# Mutating a nanobody against a RelE/ParE family toxin

A surface that mixes oily and charged side chains poses a chemical problem: a binder must cover the nonpolar patches without stripping water from charges that it cannot pair. The largely helical site considered here was such a surface, on a RelE/ParE family toxin from a type II toxin-antitoxin system of Parabacteroides.

Target sequence: MYTVHWEIEALTIMKQIFDWYFVEMGSKAANKFRNGIIKAVNTLEVCPTIGKIEPLLVHRSKCYRSFAEHSNHKIIYFVENDIVHIVYIWDNRQSLSKMNILVK

Starting nanobody (VHH): QVKLEESGGGLVQAGGSLRLSCAASGSTIRDFNMGWFRQAPGKEREFVADIWGLDSSTYYADSVKGRFTIYRDNYKNTVYLQMNSLKPEDTAVYYCNANNLAAGREYWGQGTQVTVSS

In silico complex, binder last:
């Protein structure tokens, strides 16, 4: 079982998305998003290779992967020393050209 | 490893007030999102209120906004729900919830009964 570490930027982005759902779609939708993230993180704790290698970030020194559980969002992460590092929550409606700017 | 113990429920007349407490043990709640959910007989468990560890932001279901206040005391490792202007529709078992997104973990208390009589 892997240890999970959220980068502070990833936590901030996750909260921004939760806030958007809460305001625009109500508490039920916001909590569904949050619960989906919790479930996805539990999956990555057990099987972090389930996410595909992220093709827009293959030039980076870390091997970035992405994983989604039937949502408009995917978790961007890498694995190092038995730690799953969650670095971003990507909105799949966002321009892919921004991925190299937004994911550090 | 985190244990949540709710208290403060009971029977109260409509228009009255109660304060629920959720004492946490096994870890500090500073970094947790803490919240309250409720379940009335024959209904799905529904969100009531939430306070986030990241920035202490609070969120309320529309049905309780303006009447309920969530707050926490990190020194006592406890989260509170102040419930004012109670209505019979608020009758439910209230569950404390703690989640730590960084660890992908979620914990629930056993619940405390709130009954509001007309």
């Amino acid at each position: 079982m892997y240890t999970v570490h959220w980068e502070i930027e990833a936590l901030t982005i996750m909260k921004q998305i939760f806030d958007w759902y809460f305001v625009e779609m109500g508490s039920k939708a916001a909590n569904k998003f949050r619960n989906g993230i919790i479930k996805a993180v539990n999956t990555l704790e057990v099987c972090p290779t389930i996410g595909k290698i992220e093709p827009l970030l293959v030039h980076r020194s870390k091997c970035y992967r992405s994983f989604a559980e039937h949502s408009n969002h995917k978790i961007i992460y890498f694995v190092e020393n038995d730690i799953v590092h969650i670095v971003y929550i990507w909105d799949n409606r966002q321009s892919l050209s921004k991925m190299n700017i937004l994911v550090k | 490893q985190v244990k949540l113990e709710e208290s403060g429920g009971g029977l109260v007349q409509a228009g009255g007030s109660l304060r629920l407490s959720c004492a946490a043990s096994g870890s500090t709640i500073r970094d947790f999102n803490m919240g309250w959910f409720r379940q009335a007989p024959g209904k799905e468990r529904e969100f009531v209120a939430d306070i986030w560890g990241l920035d202490s932001s609070t969120y309320y279901a529309d049905s309780v906004k303006g009447r309920f206040t969530i707050y926490r005391d990190n020194y006592k490792n406890t989260v509170y729900l102040q419930m004012n202007s109670l209505k019979p529709e608020d009758t439910a078992v209230y569950y404390c919830n703690a989640n730590n997104l960084a660890a992908g973990r979620e914990y629930w208390g056993q619940g405390t009964q709130v009954t509001v009589s007309s």

All structures and changes in binding described here were predicted, not measured. Residues are numbered sequentially along each chain, without an antibody numbering scheme. Each trial was made from, and compared with, the best design up to that point, called the parent sequence.

At the start, the nanobody's CDR2 loop lay against target K15, F18, D19 and F22 and reached R34. Its CDR3 loop met target W6, M14, I38, N42 and E45.

## Trial 1: Y59→R

Y59, in CDR2, hydrogen-bonded to target K15 and D19 and rested against F18, D19 and F22. Upon Y59→R, the complex was predicted to form far less readily. The variant could not be placed reliably, so its contacts were unknown. Arginine may have been a poor match for the aromatic surface beside the target's positive K15.

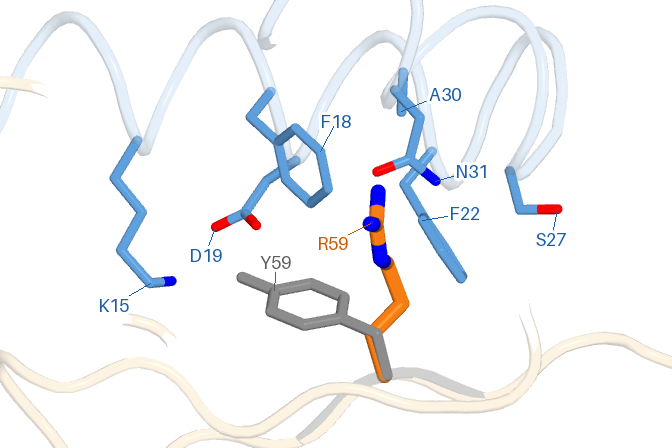
Y59→R laid onto the parent's pose, with the old side chain gray, the new one orange and target residues, including K15, F18, D19 and F22, blue. Dashes in these pictures mark polar contacts in a single prediction; some don't hold up in repeat predictions, and the text doesn't count them.

## Trial 2: G104→S

G104, in CDR3, hydrogen-bonded through its backbone to target N42. Predicted affinity for G104→S was compromised. Serine only grazed target V4, V41, N42 and E45, and the backbone bond disappeared, although binder L101 gained contact with target L11. Glycine allows close approaches and unusual backbone angles, either of which the bond may have required.

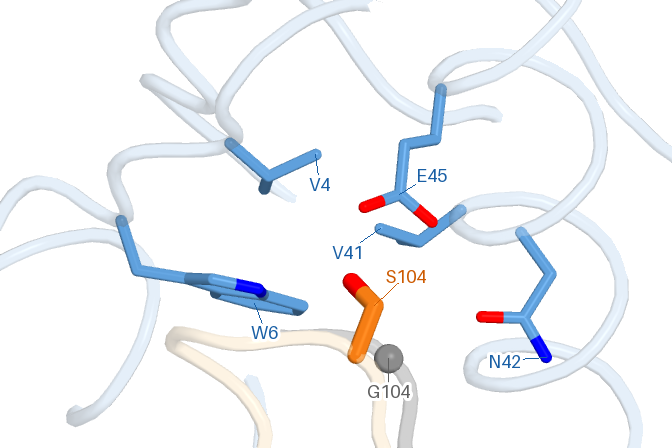
G104→S with target V4, W6, V41, N42 and E45.

## Trial 3: D50→N

D50, in CDR2, formed a salt bridge with target R34. The model estimated that D50→N diminished binding. No trustworthy arrangement of the complex emerged. Because asparagine keeps roughly the shape of aspartate without its charge, loss of the charge pair was the likely cause.

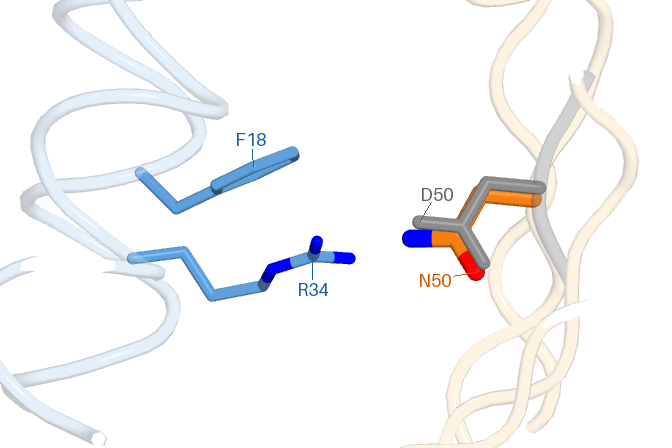
D50→N beside target F18 and R34.

## Trial 4: Y59→I/A103→H

Y59 engaged target K15, F18, D19 and F22, while A103 in CDR3 brushed target V41 and E45. Applied to the parent sequence, Y59→I/A103→H was roughly neutral for predicted binding and was not kept.

I59 retained only the packing against target F22, and H103 made glancing contacts. Elsewhere, binder F37, W52 and L54 picked up target N31, R34 and L11, respectively. These gains may have offset the lost hydrogen bonds, but the two mutations' effects could not be separated.

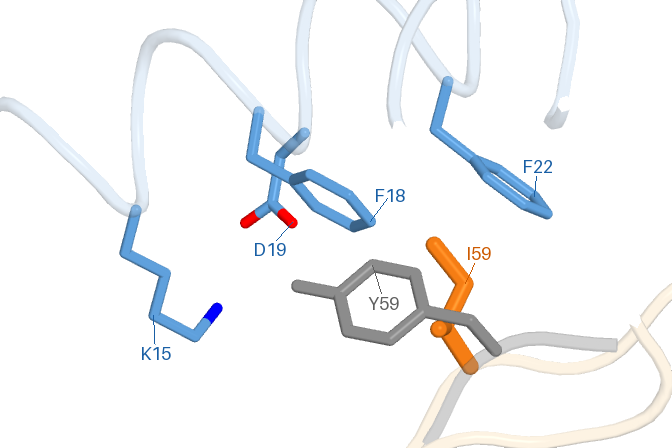
Y59→I with target K15, F18, D19 and F22.

## Trial 5: L54→K/L101→D

L54, in CDR2, leaned on target K15. L101, in CDR3, packed against target M14 and I38 and made a backbone hydrogen bond to W6. Upon L54→K/L101→D, the modelled complex formed far less readily, with no dependable structure. A lysine beside another lysine could cause repulsion, and an aspartate among nonpolar groups is costly to dehydrate. Either or both may have mattered.

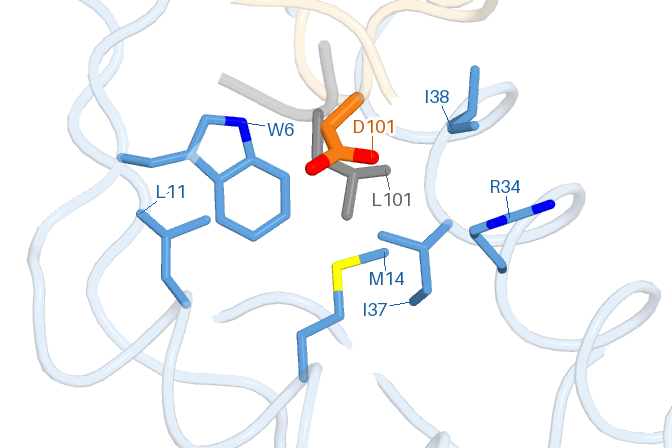
L101→D among target W6, L11, M14, R34, I37 and I38.

## Trial 6: G104→T

This mutation put a small, branched, polar residue where glycine's backbone had bonded to target N42. Computed affinity for G104→T was reduced. Threonine packed against target V4 and V41, and binder L101 reached target L11, but the backbone bond was absent. The added packing apparently did not repay the loss of glycine's fit.

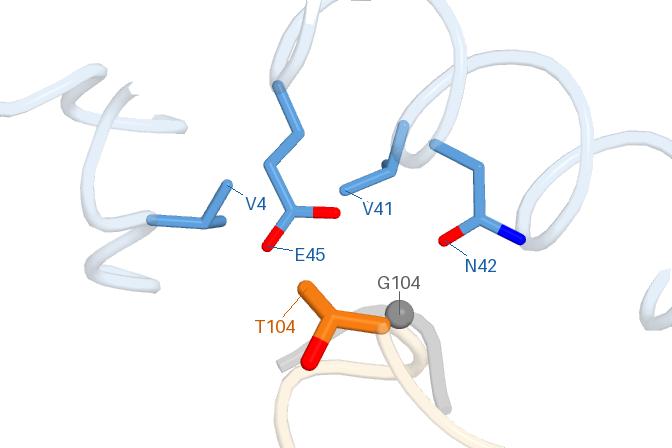
G104→T with target V4, V41, N42 and E45.

## Trial 7: S57→Q/G104→Q

S57, in CDR2, hydrogen-bonded to target K15, as G104 did to target N42. The model estimated that S57→Q/G104→Q weakened binding.

Q57 kept the bond to target K15 and packed against it. Q104 touched target V4 and V41 and hydrogen-bonded to W6, N42 and the backbone of I38, while binder N99 lost its contact with that isoleucine. The many new contacts did not explain the result. Removing glycine was a plausible cause, though not isolated here.

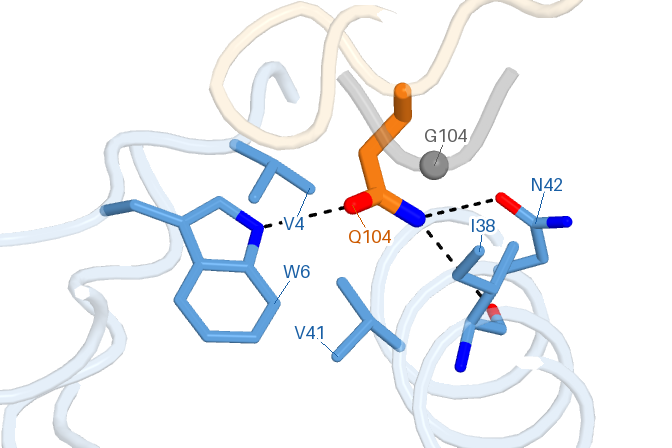
G104→Q with target V4, W6, I38, V41 and N42.

## Trial 8: S57→D

Here a negative charge replaced the serine that bonded to target K15. Applied to the parent sequence, S57→D left predicted binding about the same and was not carried forward. D57 packed and formed a salt bridge with target K15, and binder W52 gained contact with target R34. However, the new carboxylate also sat near target D19, so attraction and repulsion may have cancelled.

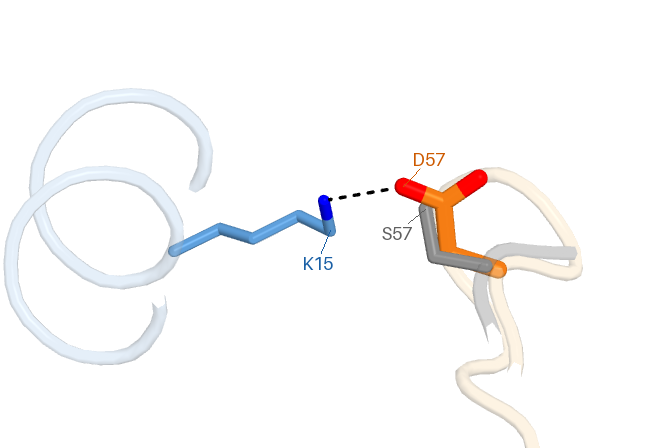
S57→D beside target K15.

## Trial 9: D50→G/G104→E

D50 paired with target R34, and G104 bonded to target N42. Upon D50→G/G104→E, the complex was expected to form less readily.

G50 made no lasting contact. E104 packed against target V4 and V41 but brought its charge close to target E45. Binder L101 gained target L11, while binder S57 lost its bond to target K15. Both mutations probably contributed, since each position had already proved sensitive on its own.

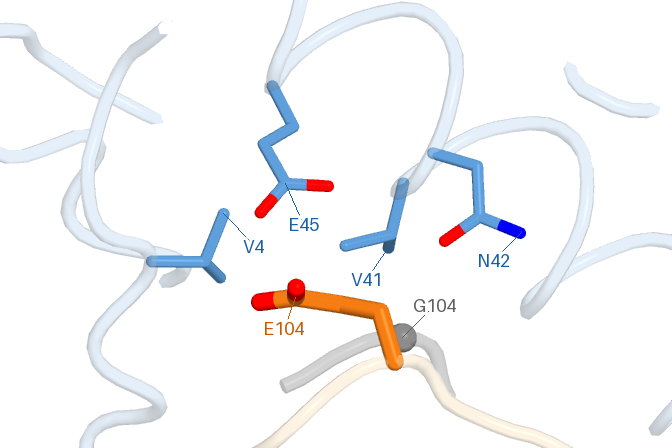
G104→E with target V4, V41, N42 and E45.

## Trial 10: G104→V

Valine, a nonpolar counterpart of threonine, replaced the glycine bonded to target N42. Predicted affinity for G104→V was compromised. V104 rested on target V4 and V41 without making the backbone bond. Serine, threonine and valine had now each fared worse alone, suggesting that the difficulty lay in having a side chain here, whatever its polarity.

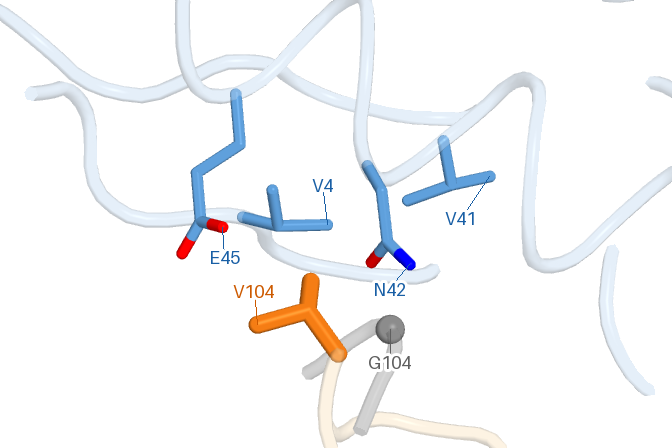
G104→V with target V4, V41, N42 and E45.

## Trial 11: L101→R/G104→L

L101 lay against target M14 and I38, and the backbones of L101 and G104 bonded to target W6 and N42, respectively. The model estimated that L101→R/G104→L greatly diminished binding, and it found no convincing placement. A charge in a nonpolar patch may have compounded the loss of glycine, though their shares were unknown.

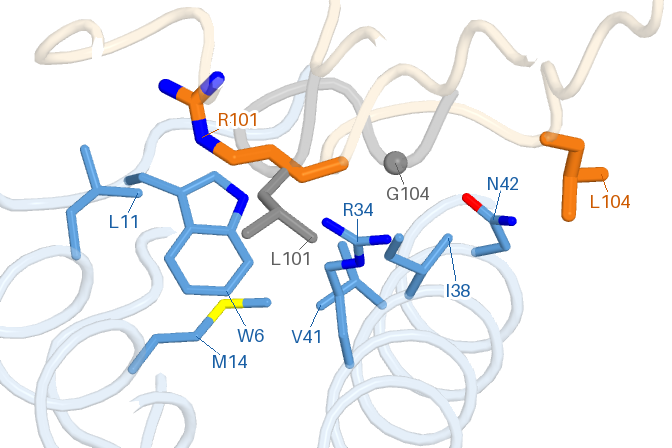
L101→R/G104→L with target W6, L11, M14, R34, I38, V41 and N42.

## Trial 12: Y59→F

This mutation removed only the hydroxyl from Y59, which bonded to target K15 and D19 while its ring lay on F18 and F22. Applied to the parent sequence, Y59→F strongly disfavored predicted binding, leaving no reliable structure to inspect. Lost hydrogen bonds were a tempting explanation, but isoleucine also lacked them and had been tolerated alongside A103→H. The contacts did not resolve that difference.

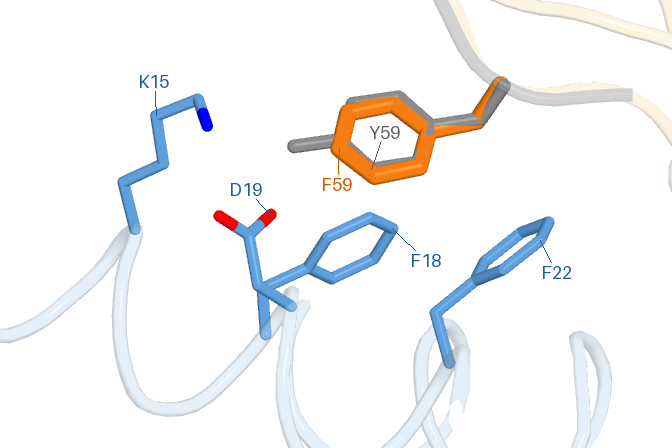
Y59→F with target K15, F18, D19 and F22.

## Trial 13: A102→I

A102, in CDR3, scarcely reached target V4 and W6. Upon A102→I, the complex was predicted to form more readily, and this variant became the parent sequence.

I102 packed against target W6 and L11 and took over the backbone bond to W6 from binder L101. That leucine gained target R34 and I37, and binder E106 met target I38, while binder D55 lost its packing on target K15. The larger side chain probably covered nonpolar surface that alanine had left open, helping the loop settle.

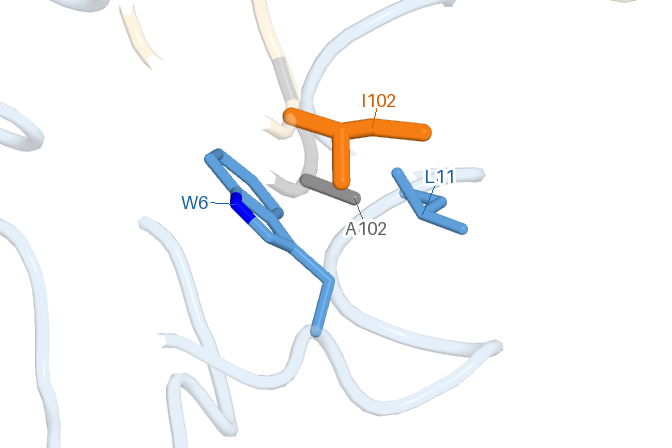
A102→I beside target W6 and L11.

## Trial 14: I29→V/L101→I

I29, in CDR1, had no persistent target contact, whereas L101 now touched target M14, R34, I37 and I38. Predicted affinity for I29→V/L101→I was improved, and both mutations joined A102→I in the parent sequence.

V29 likewise made no persistent contact, I101 kept the same partners, and binder E106 lost its packing on target I38. These contacts did not explain the gain. A subtle change in fit or loop shape was possible, but neither mutation could be credited alone.

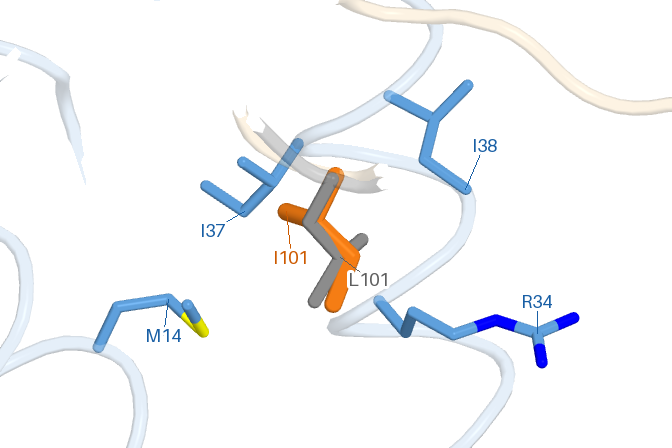
L101→I with target M14, R34, I37 and I38.

## Trial 15: Y59→G/I101→E

Y59 still bonded to target K15 and D19 and covered F18 and F22, while I101 sat against target M14, R34, I37 and I38. The model estimated that Y59→G/I101→E sharply diminished binding. The variant's position on the target was uncertain. Removing the ring and introducing a charge into a mostly oily patch may have disrupted both loops' contacts at once.

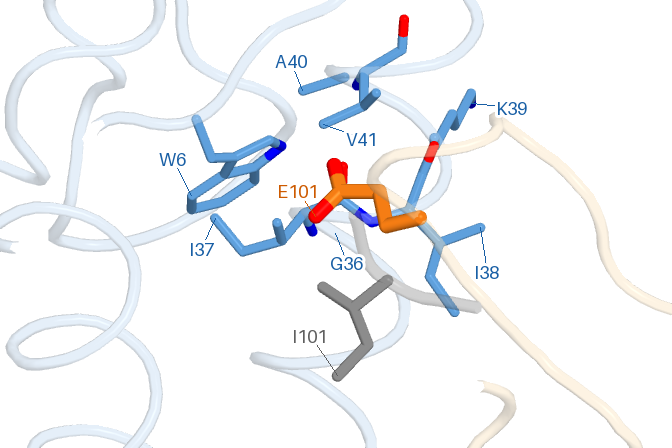
I101→E laid onto the parent's pose, with target residues including W6, I37, I38 and V41.

## Trial 16: S57→T

Threonine added a methyl group to the serine that bonded to target K15. Applied to the parent sequence, S57→T was about neutral for computed binding and was not adopted. T57 only skimmed target K15. Target R34 gained packing from binder W52 but lost contact with binder N99 and a salt bridge with binder E106. The serine's hydrogen bond therefore seemed dispensable.

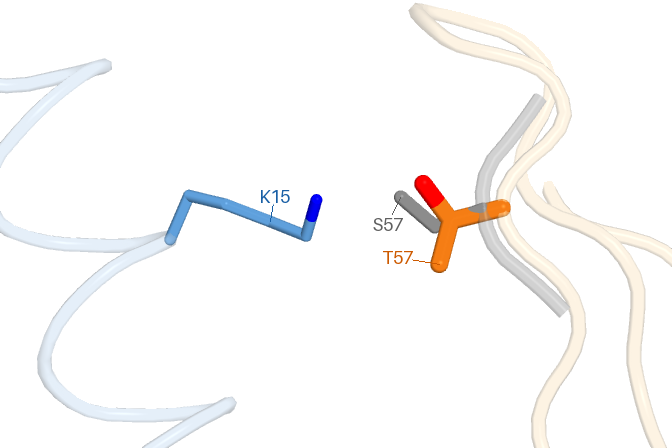
S57→T beside target K15.

## Trial 17: Y59→K

A flexible, positive side chain replaced the tyrosine that spanned target K15, F18, D19 and F22. Upon Y59→K, the modelled complex formed far less readily. K59 packed against target F18 and F22 and formed a salt bridge with D19, but neither it nor binder S57 bonded to target K15. As with arginine, positive charge near that lysine may have been costly, even with an acidic partner available.

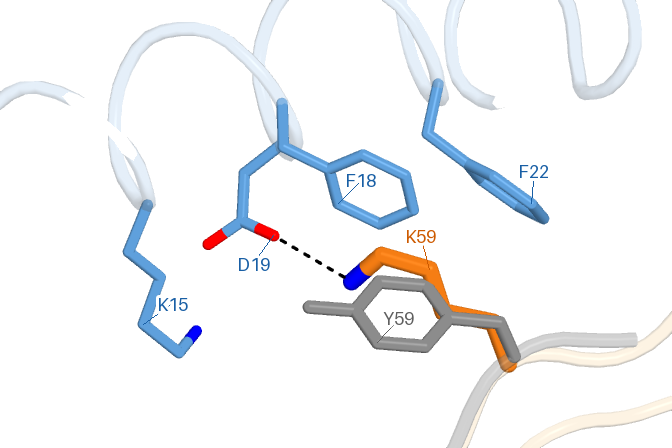
Y59→K with target K15, F18, D19 and F22.

## Trial 18: I101→F

An aromatic ring replaced the isoleucine lying against target M14, R34, I37 and I38. Predicted affinity for I101→F was essentially unaltered, so the parent sequence was retained.

F101 kept target M14 and I37 and exchanged R34 and I38 for W6 and L11. Binder W52 traded target M14 for R34, and binder E106 lost its salt bridge to that arginine. The patch appeared to accept several hydrophobic shapes.

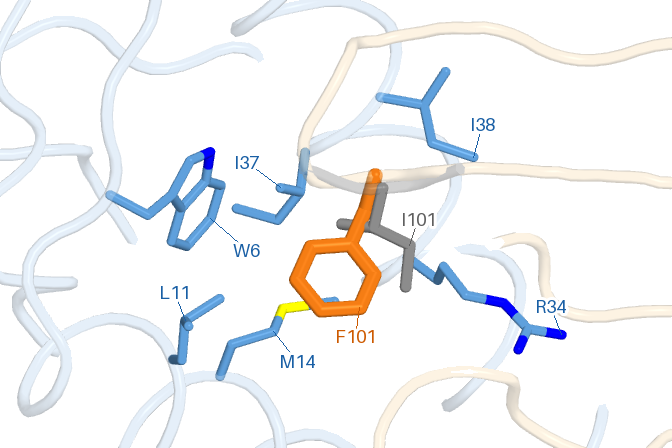
I101→F among target W6, L11, M14, R34, I37 and I38.

## The final design: I29→V/L101→I/A102→I

The best design overall came from trial 14. Its predicted binding was far better than that of the starting nanobody, and its interface was modelled with moderate confidence.

Final sequence: QVKLEESGGGLVQAGGSLRLSCAASGSTVRDFNMGWFRQAPGKEREFVADIWGLDSSTYYADSVKGRFTIYRDNYKNTVYLQMNSLKPEDTAVYYCNANNIIAGREYWGQGTQVTVSS

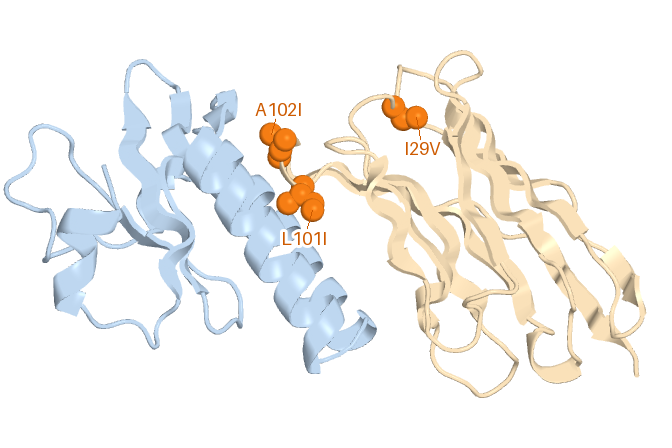
The whole final complex, with the target pale blue, the binder pale orange and the side chains changed by I29→V/L101→I/A102→I as orange spheres.

## What this target wants from a binder

In CDR3, the predictions favored hydrophobic side chains at 101 and 102. Isoleucine at 102, against target W6 and L11, was the only gain traced to a single mutation. Position 101 accepted leucine, isoleucine or phenylalanine against target M14 and I37. Glycine was preferred at 104, where its backbone reached target N42.

In CDR2, the predictions favored aspartate at 50, opposite target R34, and tyrosine at 59, bridging the target's aromatic F18 and F22 and charged K15 and D19. Position 57 was more forgiving, accepting serine, threonine or aspartate.

The predictions argued against removing the charge at 50, adding a side chain at 104, or placing lysine, arginine or phenylalanine at 59. Charge at 101 also looked unfavorable, although it was only tried alongside other mutations. Overall, they favored covering more of the target's nonpolar surface while preserving the interactions of binder D50, Y59 and G104.